Interviewer: The target is a DUF4143 domain-containing protein from Actinomycetes.

Target sequence: MSREYGRRVADNFWMDFTLIFESLVTLSVRALAEAAEARVYHLRTKAGRQEIDLIVELEDRRVLPIEVKLKEAVDDHDVRHLNWLEEKLGERVADKVIITTGKHAYRRPDGVAVVPLALLGL

Starting minibinder sequence: MKKEKKLLEKRIKKFYKKAKKFKKKYPEDKELRESLEELLKATENLLKASDKNNITDENIAEFIEAHKKAREAADKYFEKLGKENQ

Modelled complex:
Amino acid sequence: MSREYGRRVADNFWMDFTLIFESLVTLSVRALAEAAEARVYHLRTKAGRQEIDLIVELEDRRVLPIEVKLKEAVDDHDVRHLNWLEEKLGERVADKVIITTGKHAYRRPDGVAVVPLALLGL
Amino acid sequence: MKKEKKLLEKRIKKFYKKAKKFKKKYPEDKELRESLEELLKATENLLKASDKNNITDENIAEFIEAHKKAREAADKYFEKLGKENQ
């Protein structure tokens, strides 16, 4: 049995895990947004070049963009769309967040908050 | 939030079934088999917690850790199979 065949079978299985992870994040974010009377939506530009998993829009119209990554270590590529949105909207961006599978919350040098799902709650 | 919770539970149940099939398909590697057993247990615990409206940080952490172990075991196993077939 070839390694490529086994990896393809495993990739299909792991995709379903990613969906659960995304659902857990979405459930937590929506619960927090409801408590804050904020709205939640997804951003995708028409050409598909930019995509942000969740946007929380506060009552004062500021936004909290949130990316979701099934990984522990975050690199510049993982946060590129968060930084792009801040460049476009300036002060309207209240904060930038990426939710991960790590164990520790911290701030990146670019200001993005890295938050483990397990610490977010729900 | 009722729709989001229903979707989560549907996804958990589907994943559980697939994980059982995956474990059954690759029974020969002890590390993979045992890690998948742990993943199945963590997945079941997550579903039970959801049914009780009480998903905790511990449930989530256990689920994530079990997935990490199972994925690492699977990657090792399939890499080993690839080398043995060279």

Designer: All structures and binding outcomes here come from computation, not from experiment.

Interviewer: What does A19G do? The binder's Ala19, in helix 1, rests against target Phe13.

Designer: It ranks better and becomes the baseline. Glycine hardly reaches Phe13, but binder Phe22 gains contact with target Phe13 and Trp14. Losing the methyl group may let these rings settle together.

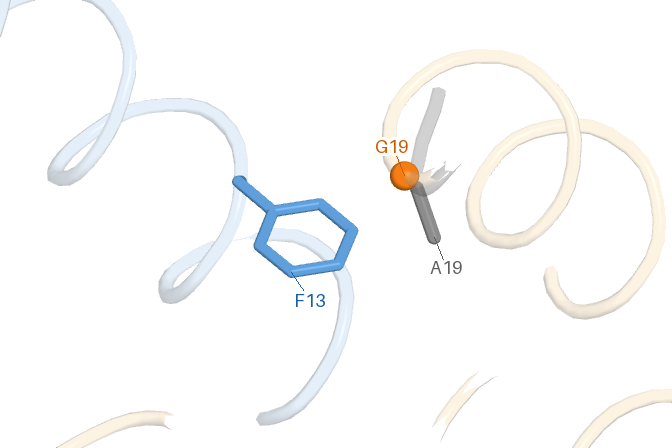
A19G beside target Phe13, with the old side chain in gray, the new in orange and target residues in blue. In every panel, a dashed line is a polar contact in that particular model; a bond that most other predictions lack is treated as absent in the text.

Interviewer: And H67N, in helix 3, where histidine lies against target Trp14 and Phe17?

Designer: Computed binding goes up, so it is carried forward. Asparagine keeps both contacts and adds a hydrogen bond to Trp14, while binder Ile64 reaches target Phe21. The smaller polar group probably fits this aromatic patch more comfortably.

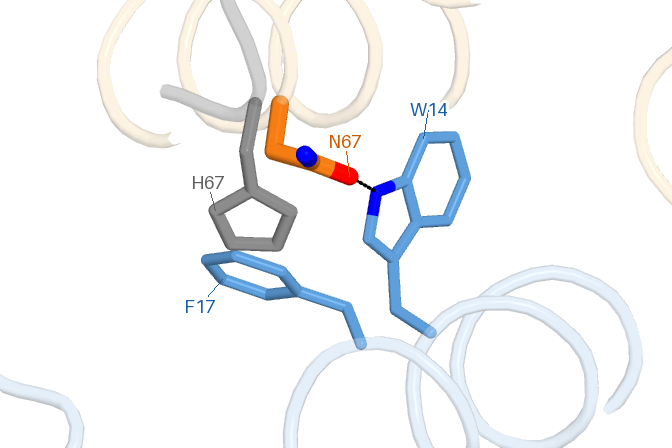
H67N with target Trp14 and Phe17.

Interviewer: What about F22Q/L39Y? Binder Phe22 covers target Val9, Phe13 and Trp14, and Leu39, in helix 2, touches Phe13.

Designer: The pair ranks far worse. Tyrosine adds Trp14, but glutamine retains only Phe13, and binder Asn67 loses its hydrogen bond. Removing a ring from a hydrophobic patch is a plausible cause, though crowding by tyrosine could also contribute.

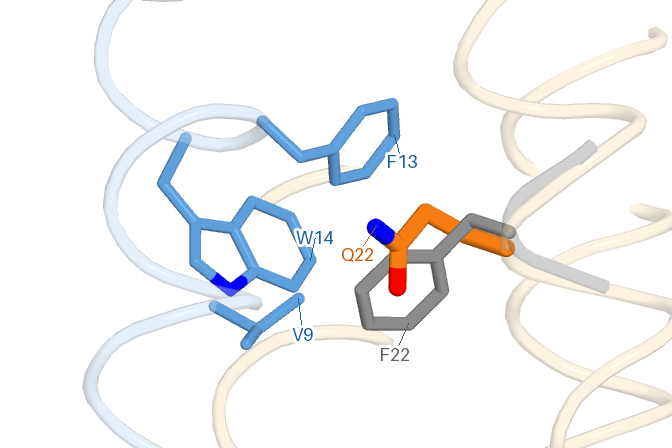
F22Q with target Val9, Phe13 and Trp14.

Interviewer: Take R11M/L46F. Binder Arg11 hydrogen-bonds to target Ser23 and the backbone of Leu19, while Leu46 only grazes target Ile20 and Leu24.

Designer: It is predicted to be neutral, and the baseline stays. Methionine meets target Leu19 and Ile20, and phenylalanine meets Leu24 and Leu122. That nonpolar contact may offset the loss of both hydrogen bonds and of binder Glu4's salt bridge to target Arg30.

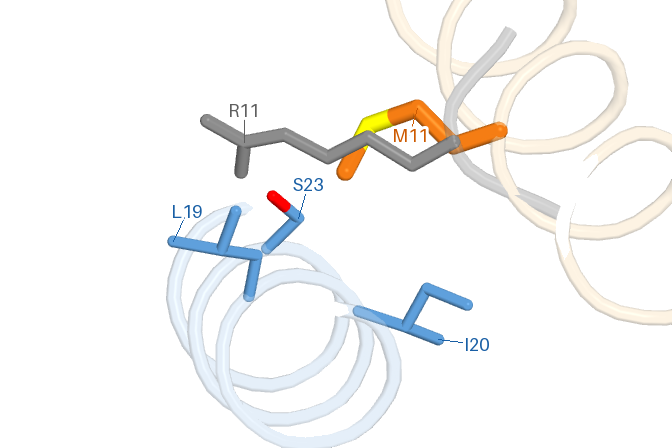
R11M with target Leu19, Ile20 and Ser23.

Interviewer: How does L8R fare? That leucine sits against target Ser23 and Leu24.

Designer: It comes out far behind in the prediction and is dropped. No reliable bound arrangement emerges, so its contacts are unknown. Presumably this largely nonpolar spot accommodates a long, charged side chain poorly.

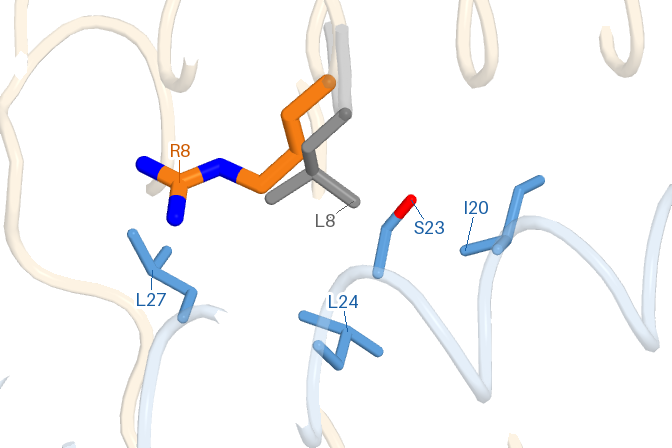
L8R overlaid on the earlier design's pose, with target Ile20, Ser23, Leu24 and Leu27.

Interviewer: And F63L, replacing a ring that touches target Phe17 and Ile20?

Designer: It ranks about the same, so Phe63 stays. Leucine holds Phe17 but loses Ile20, while binder Leu46 gains target Leu24. A smaller hydrophobic residue seems sufficient here.

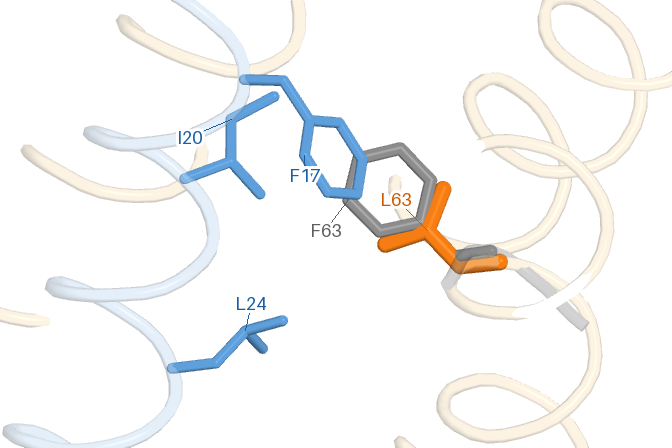
F63L with target Phe17, Ile20 and Leu24.

Interviewer: What happens with M1Y/G82N? Binder Met1 lies across target Leu27, Arg30 and Ala31, and Gly82 brushes the target's own Met1.

Designer: Computed binding goes down sharply, and both are discarded. Tyrosine keeps only Leu27, and asparagine finds no lasting partner. Flexible methionine may follow this surface better than a rigid ring, but the two effects cannot be separated.

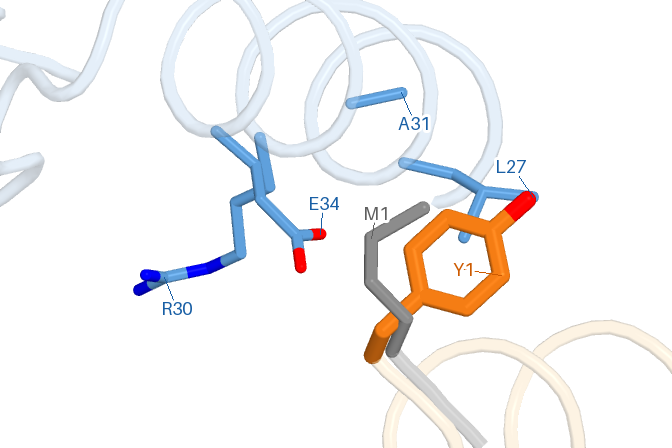
M1Y with target Leu27, Arg30, Ala31 and Glu34.

Interviewer: What of F15M? Binder Phe15 nestles among target Phe13, Asp16, Phe17 and Ile20.

Designer: It is predicted to be deleterious, so phenylalanine remains. Methionine touches the same residues, and the contacts offer little explanation. A flat ring may simply fit better among the target's aromatics.

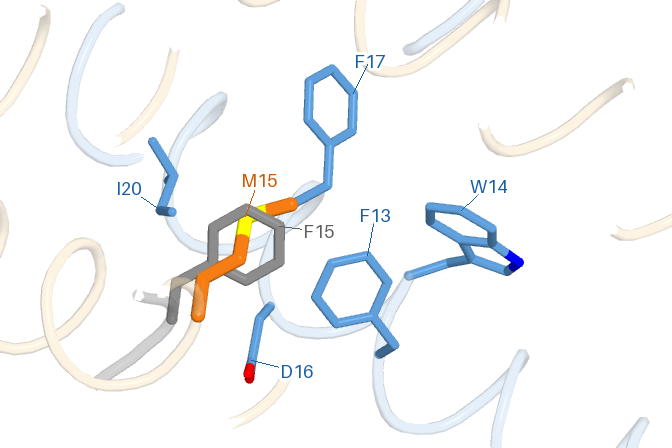
F15M with target Phe13, Trp14, Asp16, Phe17 and Ile20.

Interviewer: Consider E4W/R71E. Binder Glu4 forms a salt bridge with target Arg30. Arg71 forms one with target Asp11 and touches Ala10 and Trp14.

Designer: The pair comes out level in the prediction and is not kept. Both bridges vanish, but tryptophan lies against target Thr26 and Arg30, glutamate retains Trp14, and binder Lys25 hydrogen-bonds to target Tyr5. Either the bridges contribute little or the new contacts compensate.

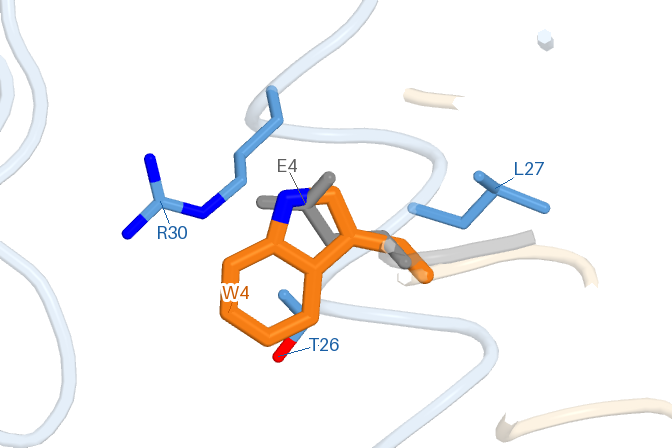
E4W with target Thr26, Leu27 and Arg30.

Interviewer: And D57N/A70W, in helix 3? Asp57 touches target Ala118, and Ala70 touches target Trp14.

Designer: This variant comes out ahead in the prediction and is the new baseline. Asparagine hydrogen-bonds to the backbone of Ala118, tryptophan covers target Ala10 and Phe13, and binder Lys18 gains a hydrogen bond to target Asn12. An amide can donate a hydrogen bond where aspartate cannot, and the large ring probably buries more nonpolar surface. Either or both could explain the gain.

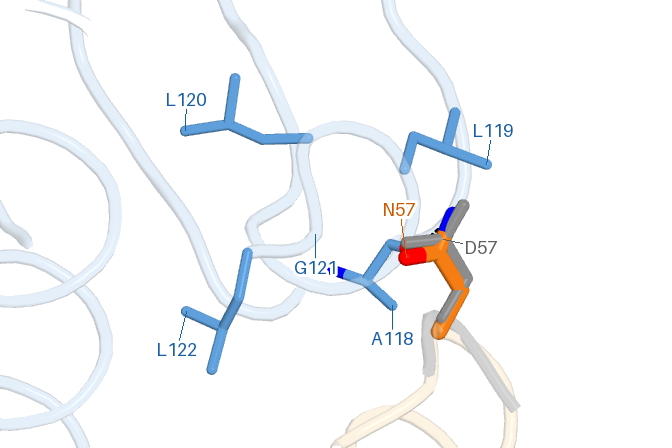
D57N with target Ala118, Leu119, Leu120, Gly121 and Leu122.

Interviewer: What does E4D/G19L do? Binder Glu4 both leans on and pairs with target Arg30, while Gly19 scarcely meets target Phe13.

Designer: Computed binding holds steady, and neither is adopted. The shorter aspartate keeps just the salt bridge, and leucine restores contact with Phe13. So despite the earlier gain from glycine, position 19 apparently need not be tiny in this setting.

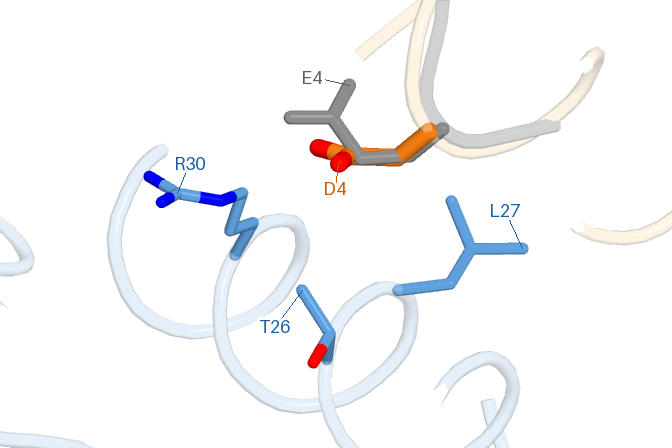
E4D with target Thr26, Leu27 and Arg30.

Interviewer: How about E65R? Binder Glu65 touches target Lys103 and sits near the like-charged target Glu72.

Designer: It is predicted to be neutral, leaving the baseline unchanged. Arginine makes no persistent target contact. Any relief from repulsion may be cancelled by losing Lys103.

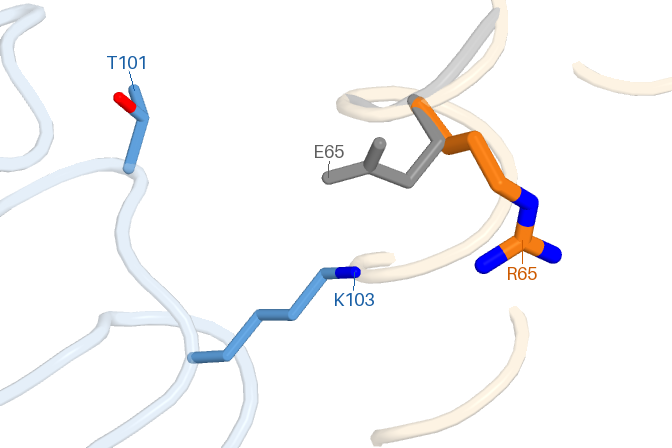
E65R with target Thr101 and Lys103.

Interviewer: And A74F, where alanine just skims target Ala10?

Designer: It ranks about the same and is set aside. The ring reaches target Gly6, Val9 and Ala10, but binder Trp70 loses Ala10. The two large residues may compete for one surface.

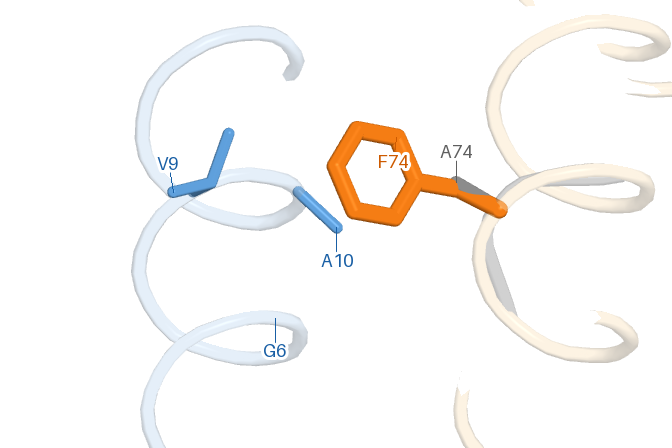
A74F with target Gly6, Val9 and Ala10.

Interviewer: What about L46W/G82E? Binder Leu46 has only glancing contact with target Leu24, as Gly82 does with target Arg3.

Designer: The variant ranks worse and is dropped. Tryptophan meets target Leu24 and Leu122, and glutamate touches Arg3 and forms a salt bridge with Arg7. However, binder Glu4, Leu8 and Arg11 each lose an interaction. The added bulk may nudge helix 1 out of place, although position 82 could also be responsible.

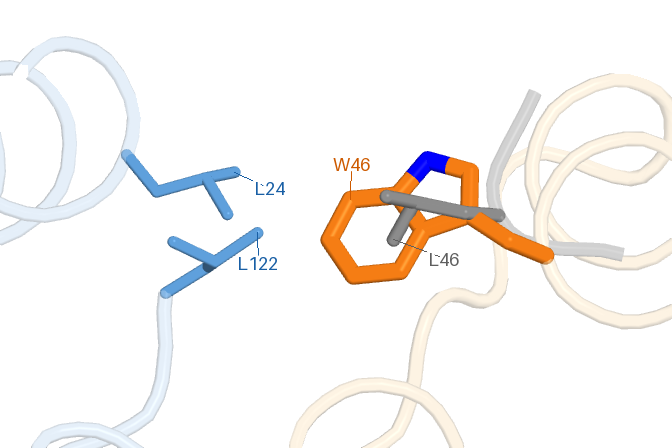
L46W with target Leu24 and Leu122.

Interviewer: And E79R? That glutamate is at the limit of contact with target Arg3.

Designer: Computed binding is essentially unchanged, so Glu79 stays. Arginine finds no stable partner, and binder Arg71 loses target Ala10. Charge seems to matter little this far out.

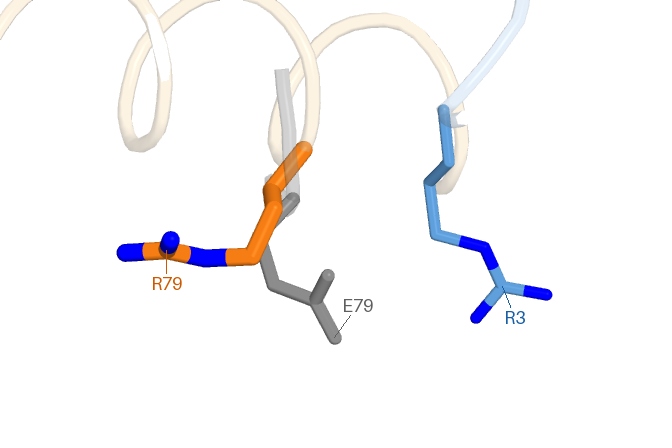
E79R with target Arg3.

Interviewer: What happens with K68H/F78G? Binder Lys68 forms a salt bridge with target Glu72 and a hydrogen bond to the backbone of Thr101. Phe78 rests on target Gly6.

Designer: They come out level in the prediction and are not retained. Histidine gives up both bonds and touches target Trp14, while glycine only brushes target Arg3. Binder Leu39 and Ala74 gain target Phe13 and Ala10 respectively, which may compensate.

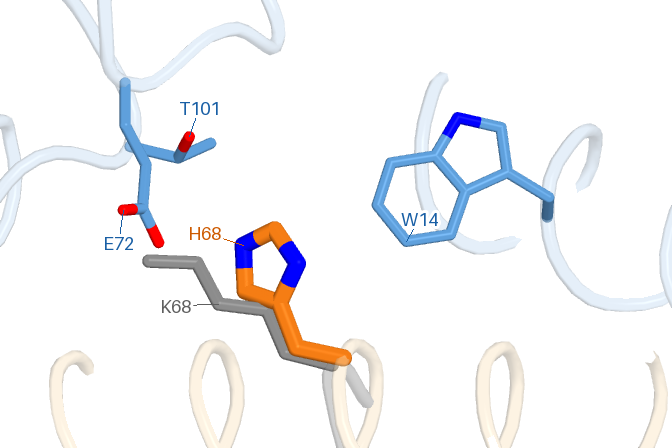
K68H with target Trp14, Glu72 and Thr101.

Interviewer: Which design is best overall?

Designer: The one carrying A19G/D57N/H67N/A70W, which ranks far better than the start and has a confidently predicted interface.

Final sequence: MKKEKKLLEKRIKKFYKKGKKFKKKYPEDKELRESLEELLKATENLLKASDKNNITNENIAEFIEANKKWREAADKYFEKLGKENQ

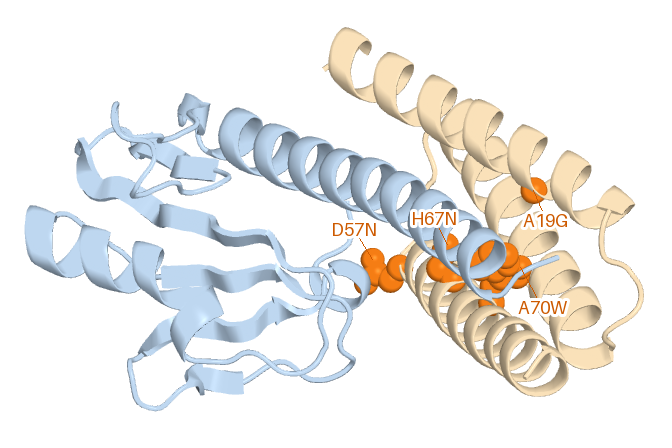
The final complex, with the target in pale blue, the binder in pale orange and side chains that differ from the start as orange spheres.

Interviewer: So what does this target want from a binder?

Designer: The predictions favor hydrophobic coverage of the target helix running from Val9 to Leu24, using binder helices 1 and 3. Leu8 and aromatic Phe15 have the most direct support, while position 63 accepts phenylalanine or leucine. Phe22 and Met1 look worth keeping, though each was changed only within a pair.

Glycine at binder position 19 and asparagine at 67 each improve computed binding, although the latter's hydrogen bond to target Trp14 is absent from the final model. Asn57, bonding to the backbone of target Ala118, and Trp70, covering target Ala10 and Phe13, are favored together.

The salt bridges from binder positions 4, 68 and 71 appear replaceable, and reversing the charge at 65 or 79 brings no predicted gain. The models argue against arginine at 8 and methionine at 15 and, less certainly, against glutamine at 22, tyrosine at 1 or 39, tryptophan at 46 and replacing Gly82. They also caution against adding bulk that merely displaces existing contacts.